Mutations in a nanobody against a DUF5640 domain-containing protein

Target, a DUF5640 domain-containing protein: MQERLERDAPLPTEMQGHWVDVDDPSTGLVVSGGEVTYSGQGVDYDYKLIGQADGAVTVSLKVNDESKDDTFQRSNITELVITPDGELHAYNVKFASQFARVSR

Starting nanobody, numbered sequentially: QLQLVESGGGLVQAGGSLRLSCTASGFTDGMGWFRQGPGKEREFVASIGYSGVNSYYADSVKGRFTISRDNAKNTLYLQMNSLKSEDTAVYYCAASKGDSSTEEEYYAYWGKGTRVTVSS

Co-folded model of the target and the binder:
Amino acid sequence: MQERLERDAPLPTEMQGHWVDVDDPSTGLVVSGGEVTYSGQGVDYDYKLIGQADGAVTVSLKVNDESKDDTFQRSNITELVITPDGELHAYNVKFASQFARVSR
Amino acid sequence: QLQLVESGGGLVQAGGSLRLSCTASGFTDGMGWFRQGPGKEREFVASIGYSGVNSYYADSVKGRFTISRDNAKNTLYLQMNSLKSEDTAVYYCAASKGDSSTEEEYYAYWGKGTRVTVSS
Repeated sequence: MQERLERDAPLPTEMQGHWVDVDDPSTGLVVSGGEVTYSGQGVDYDYKLIGQADGAVTVSLKVNDESKDDTFQRSNITELVITPDGELHAYNVKFASQFARVSR
Repeated sequence: QLQLVESGGGLVQAGGSLRLSCTASGFTDGMGWFRQGPGKEREFVASIGYSGVNSYYADSVKGRFTISRDNAKNTLYLQMNSLKSEDTAVYYCAASKGDSSTEEEYYAYWGKGTRVTVSS
């Protein structure tokens, strides 16, 4: 079951904070409340769907205007997953990265 | 080692339908379908995120194909309707577990493929 929340509602607590790509420490992901910033660029989304299944916590970022959905999915991180093993993965239709939390 | 096994390929007449399945041996992030037709390079068909909410299609299959997944069964599906002779190809299931790079390099794990033949 997925819950729809507006952009200003926070992402799950497990996702909050500052993260770096495990393979490229210069690539960062910042989750602050409802704001998602990837490599210094904020993701301009309208609402999110939050779910939990099979030990994973998921967020899917969405836009209201369906005519813009293809461009949005190609240009942005649109999925964030806390895996069952506790790793943060973030991706879109073209790439995926695993992130580690920045200490302190 | 993540393994992907496709099934459901076969011979079908133009205008017909076919459903492909791909079972993964473990957790995956995004999953997708690719295909390689006779004498062509492998091309993207469709992809879907872990939650099943965000999906993306090649223009040539939009409105005819539907990608979906059932994470409880670790299974990816492709419903193919209104099939055309140009859809004849070996269809490959692909998955990522957090590896990055280009579309093809994004998908680090691949099945052996299932053949679809659309006759006129």

All structures and outcomes reported here were computed rather than measured.

In trial 1, the S51T variant was predicted to engage the target less strongly than the starting design, which remained the baseline. Binder S51 had touched target T58 and hydrogen-bonded to target S60 and E79. Threonine kept the hydroxyl but gave no reliable pose, suggesting little room for its extra methyl group.

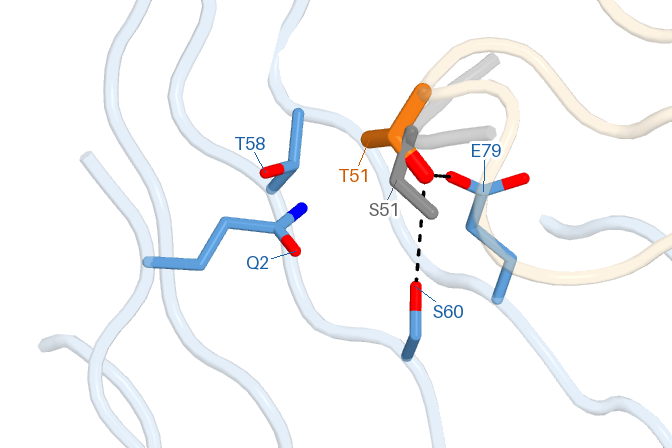
S51T is shown with target Q2, T58, S60 and E79, with the old side chain gray, the new one orange and the target residues blue. These views use one predicted model apiece and draw its polar contacts as dashes; a bond that most other predictions lack is treated as absent in the text.

Trial 2 combined G49S, G98Y, D99A and S100Y, a large upgrade to predicted binding that became the baseline. Where the glycines had made only glancing contact, binder S49 hydrogen-bonded to target E79 and binder Y98 lay against target H89 and A96. Binder A99 stayed marginal. Binder S100 had lacked a steady partner, whereas Y100 hydrogen-bonded to target Q73 and T78 and covered target Y91, N92 and V93. The larger side chains probably filled unused space, although this trial isolated none of them.

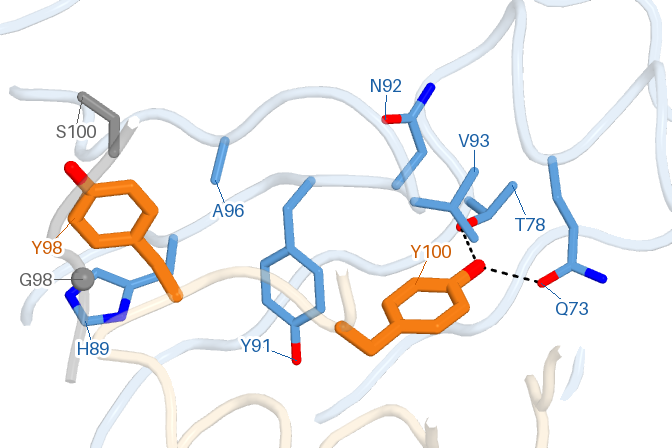
S100Y and G98Y are shown with target Q73, T78, H89 and Y91, with the old binder laid onto the new pose.

Taken together, Y56L and Y100H in trial 3 appeared to disfavor modelled binding strongly. Binder Y56 had rested on target D70 and V93 and hydrogen-bonded to target R74, while binder Y100 had bonded to target Q73 and T78. Without these tyrosines, the binder could not be placed confidently.

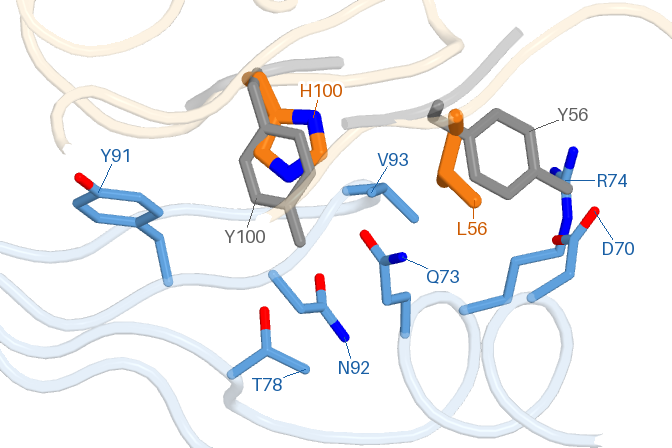
Y100H and Y56L are shown with target D70, Q73, R74 and V93.

In trial 4, the form with Y100H alone was predicted to perform far worse than the baseline. Histidine still touched target Y91 and V93 but lost the hydrogen bonds to target Q73 and T78, and new contacts elsewhere did not compensate. Tyrosine's reach and hydroxyl therefore seemed important.

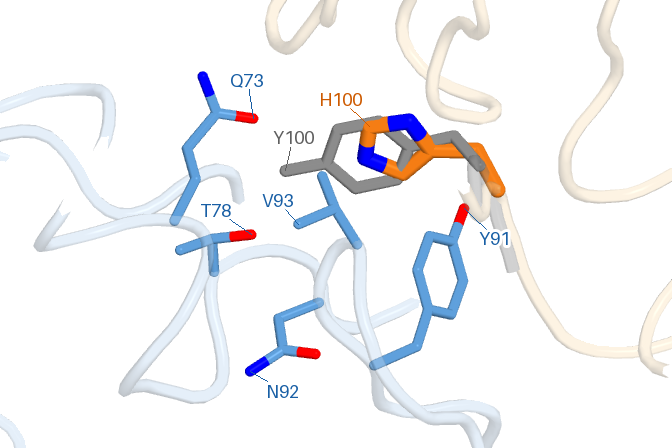
Y100H is shown with target Q73, T78, Y91 and V93.

In trial 5, a variant carrying F27Q, Y50H, S55H and A99R was predicted to engage the target far less strongly than the baseline. Binder F27 had contacted target T83 and P84, and binder Y50 had covered target A56, T58 and V81. Binder S55 had bonded to target Q73 through its backbone, and binder A99 had only grazed the surface. No dependable pose emerged to show which mutation was responsible.

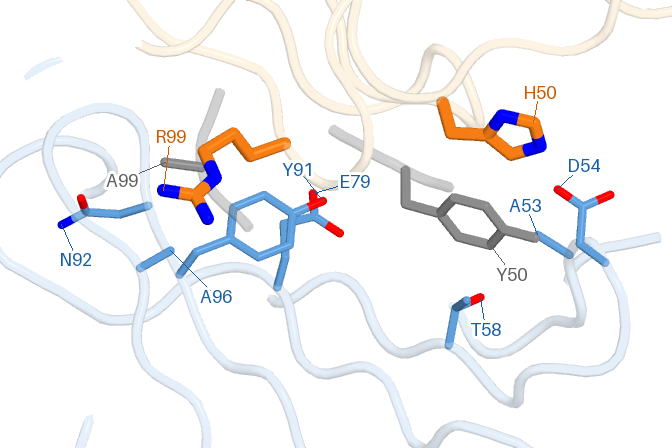
Y50H and A99R are shown with target T58, E79, Y91 and A96.

Trial 6 paired S51Y with N54L, a large downgrade to predicted binding. Binder S51 had hydrogen-bonded to target S60 and E79, and binder N54 to target K62, E79 and the T78 backbone. The variant had no convincing pose, plausibly because bulky, less polar side chains suited this polar patch poorly.

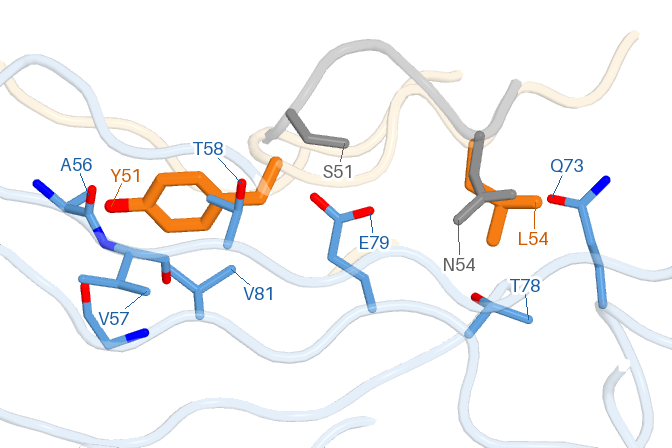
S51Y and N54L are shown with target T58, T78 and E79, with the variant laid onto the earlier pose.

Taken on its own, N54D in trial 7 appeared to disfavor modelled binding. Aspartate exchanged asparagine's hydrogen bonds for a salt bridge with target K62 and a bond to target Q73, but sat near the acidic target residues D69 and E79. Repulsion may have outweighed the gains, and binder Y56 also lost its bond to target R74.

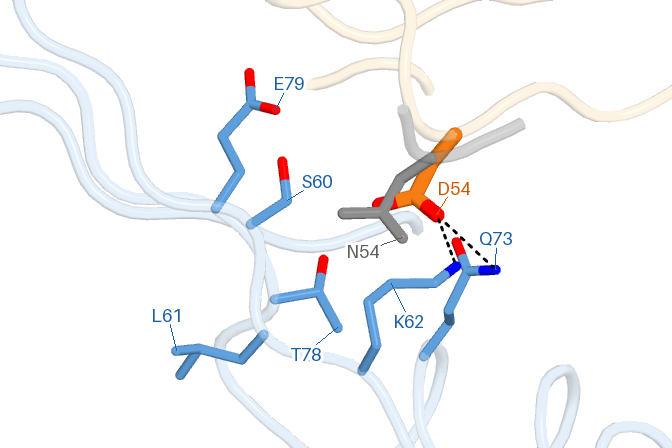
N54D is shown with target K62, Q73, T78 and E79.

In trial 8, the form with D29N and V53W was predicted to perform worse than the baseline. Binder position 29 switched its hydrogen bond from target H89 to Y91. Binder W53 kept valine's contacts with target Q2, L49 and S60 and reached target I50 and G51. However, binder F27 left target T83 and binder Y50 lost its backbone bond to target Y91, so broader local packing may have come at a cost elsewhere.

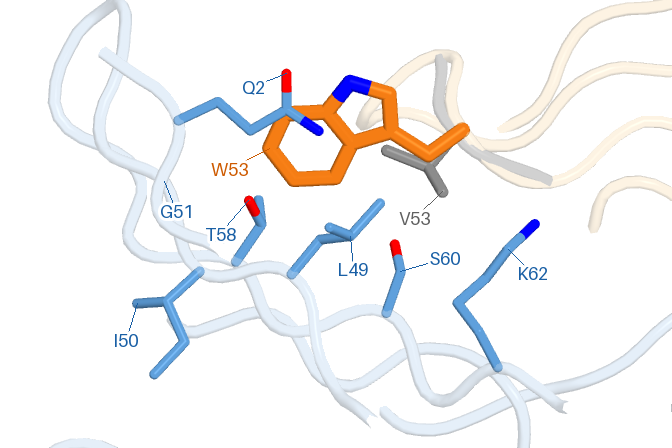
V53W is shown with target Q2, L49, I50 and S60.

In trial 9, the S51Y variant was predicted to engage the target far less strongly than the baseline. Tyrosine gave up serine's bonds to target S60 and E79 and settled against target A53, D54, A56 and V81. The binder shifted, losing contacts with target T83, P84 and H89, which suggested that the ring did not fit the serine's site.

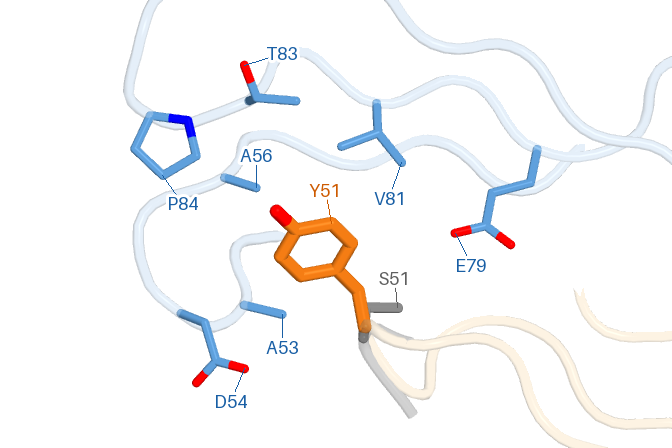
S51Y is shown with target A53, D54, A56 and V81, with the old binder laid onto the new pose.

Trial 10 combined S51G, V53I, Y98A and Y100W, a large downgrade to expected binding. The variant could not be positioned reliably. It lacked the hydroxyls that had bonded to target S60, E79, Q73 and T78 and the ring that had met target H89, and any of these losses could have contributed.

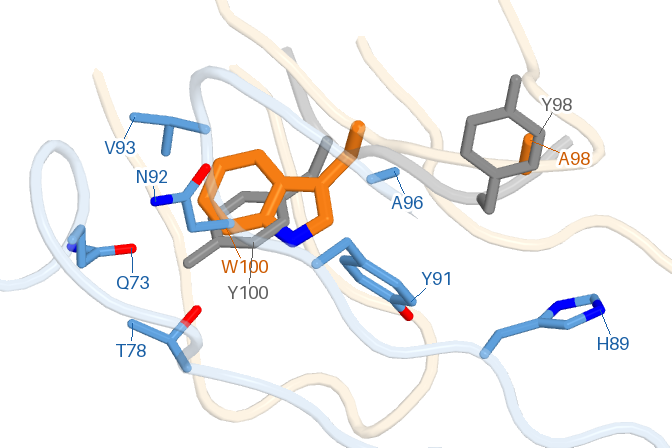
Y100W and Y98A are shown with target Q73, T78, H89 and A96, with the variant laid onto the earlier pose.

Taken on its own, D29L in trial 11 appeared to favor modelled binding, and it joined the baseline. Aspartate had hydrogen-bonded to target H89 and touched target Y91, whereas leucine simply leaned on H89. Binder Y50 lost its backbone bond to target Y91, and binder N54 its bond to target E79. These contacts did not explain the gain, although removing a charge may have lowered the cost of shedding water.

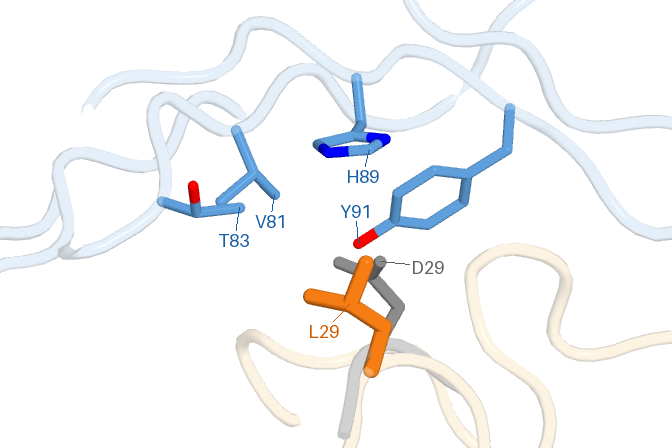
D29L is shown with target V81, T83, H89 and Y91.

In trial 12, the form with L29F and Y50M was predicted to perform better than the baseline, and replaced it. Binder F29 left target H89 and found no steady partner. Binder M50 kept tyrosine's contact with target V81 and backbone bond to target E79, while trading target A56 and T58 for A53. Binder F27 gained target D54, and binder Y98 gained target V81 and Y91, so the benefit may have been indirect.

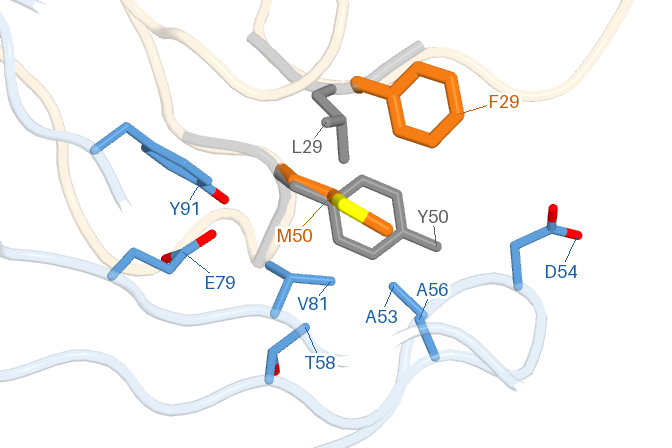
Y50M and L29F are shown with target A53, E79 and V81.

In trial 13, a variant carrying N54S and S55D was predicted to engage the target far less strongly than the baseline. Binder S54 bonded to target K62 and E79 instead of the T78 backbone, and binder D55 kept the backbone bond to target Q73. Binder S49 lost its bond to target E79, while binder S51 lost its bond to target S60 and its backbone bond to E79. Disruption of this network was a plausible cause.

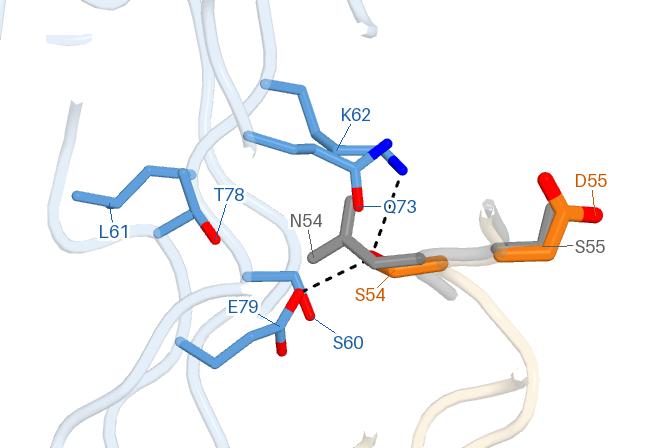
N54S and S55D are shown with target K62, Q73, T78 and E79.

Trial 14 combined S51V, V53I, N54E and Y100F, a large downgrade to computed binding. No trustworthy pose resulted. The mutations removed the hydroxyls that had tied binder S51 to target S60 and E79 and binder Y100 to target Q73 and T78. Binder E54 may also have been repelled by target E79.

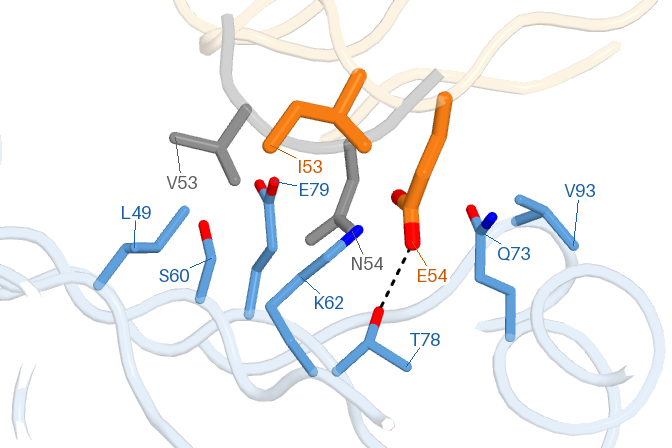
N54E and V53I are shown with target L49, K62, T78 and E79.

Taken together, V53A and Y98G in trial 15 appeared to disfavor modelled binding. Binder A53 made a backbone bond to target K62 but lost valine's packing against target Q2, L49 and S60. Binder G98 only brushed target Y91 and A96, where tyrosine had covered target V81, H89 and Y91. New contacts from binder F29 and N71 apparently did not offset the lost packing.

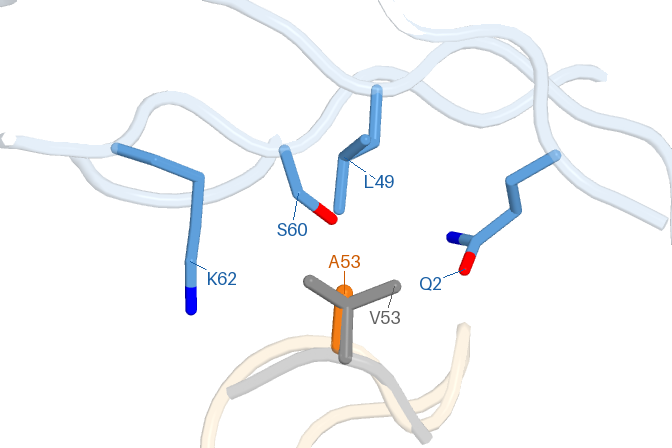
V53A is shown with target Q2, L49, S60 and K62.

In trial 16, the form with F27L, S55R, Y56G and Y100V was predicted to perform far worse than the baseline. It removed the rings that had met target A53 and D54 (binder F27), D70 and R74 (binder Y56), and Y91 to V93 (binder Y100). Its placement was uncertain, so lost aromatic packing remained only a likely explanation.

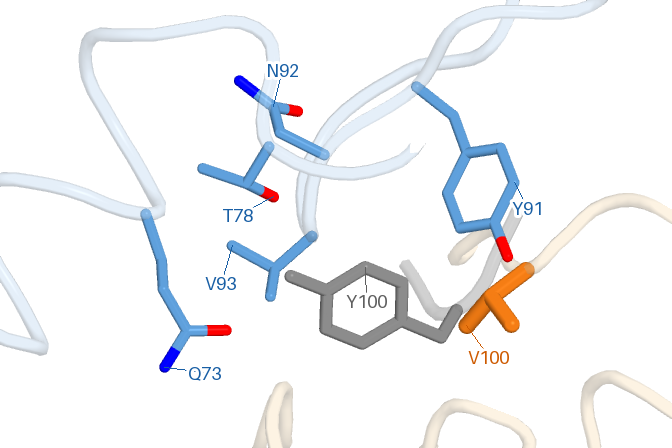
Y100V is shown with target Q73, T78, Y91 and V93.

In trial 17, a variant carrying S49R, V53Y, N54L and Y98N was predicted to engage the target far less strongly than the baseline. No credible pose was found. The larger residues may have crowded target E79 and L49, the former partners of binder S49 and V53. The side chains that had bonded to the target T78 backbone and covered target H89 were also gone.

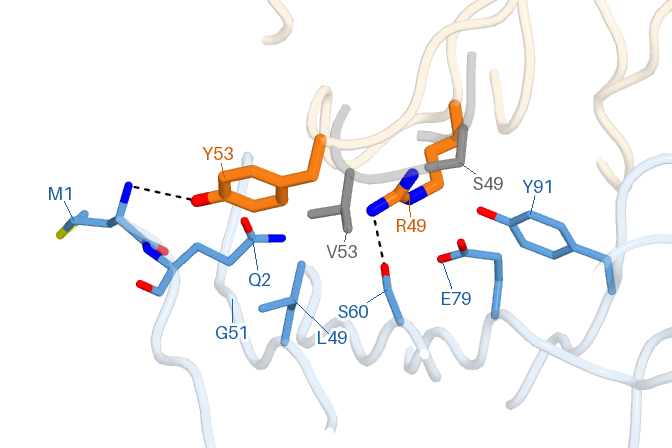
V53Y and S49R are shown with target Q2, L49, S60 and E79.

Trial 18 combined V53D, N54S, Y98G and Y100I, a large downgrade to predicted binding. A charge replaced the valine that had touched target L49, the partner of target T78 at binder position 54 was shortened, and both tyrosines over target Y91 were removed. The pose was unresolved, and the effects could not be separated.

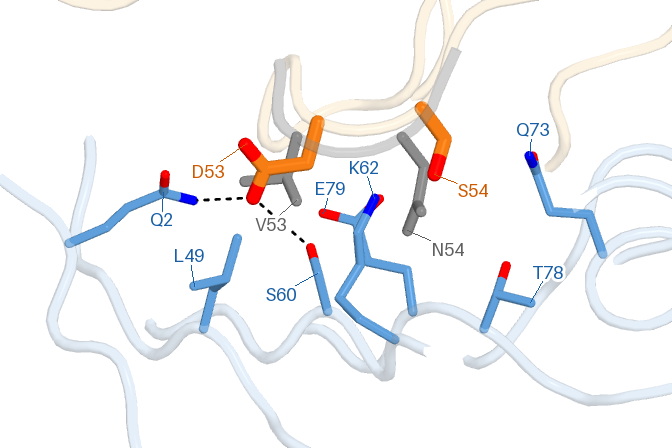
V53D and N54S are shown with target L49, S60, K62 and T78.

Taken on its own, S49K in trial 19 appeared to disfavor modelled binding strongly. Binder S49 had hydrogen-bonded to target E79. Lysine could in principle pair with that acid, but it gave no reliable pose, suggesting that space mattered more here than complementary charge.

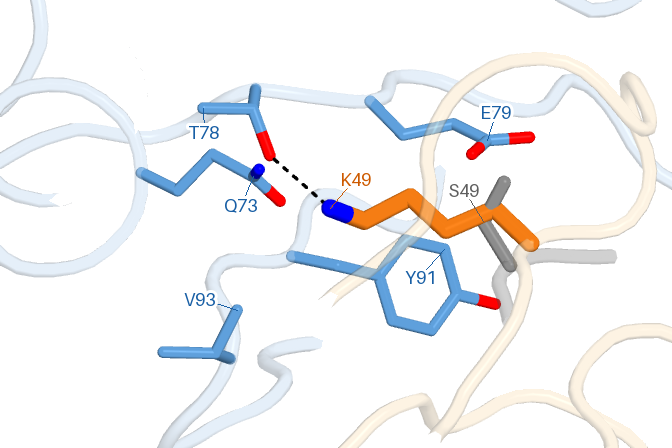
S49K is shown with target T78, E79 and Y91.

The best design came from trial 12 and was predicted to bind far better than the start, with a confidently modelled interface. It differed from the start by D29F, G49S, Y50M, G98Y, D99A and S100Y.

Final nanobody: QLQLVESGGGLVQAGGSLRLSCTASGFTFGMGWFRQGPGKEREFVASISMSGVNSYYADSVKGRFTISRDNAKNTLYLQMNSLKSEDTAVYYCAASKYAYSTEEEYYAYWGKGTRVTVSS

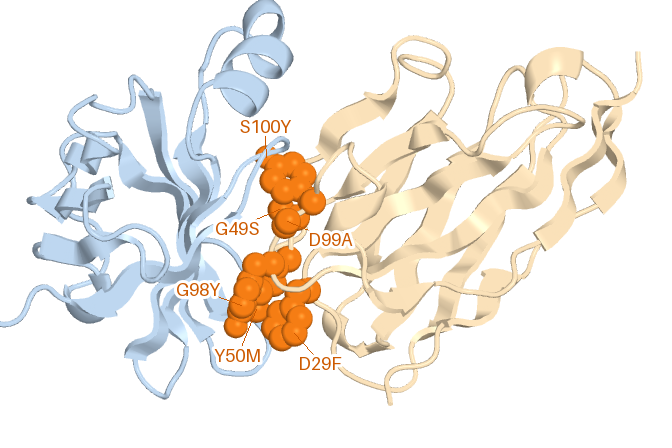
The final complex is shown with the target pale blue, the binder pale orange and the side chains that differ from the start as orange spheres.

Overall, the predictions favored small polar binder residues around target S60, T78 and E79, namely serines at 49 and 51 and asparagine at 54. They also favored tyrosine at binder position 100, bonding to target Q73 and T78 while covering target Y91 to V93. Binder Y56 near target R74, Y98 on target H89, V53 on target L49, and F27 and M50 near target A53 supplied further packing, although these positions were varied only in combinations. Binder Y106, on target K94 and F95, was never varied. At binder position 29, a nonpolar residue was preferred to aspartate. The predictions argued against long basic side chains at binder position 49, enlarging S51, a negative charge at 54, and replacing Y100.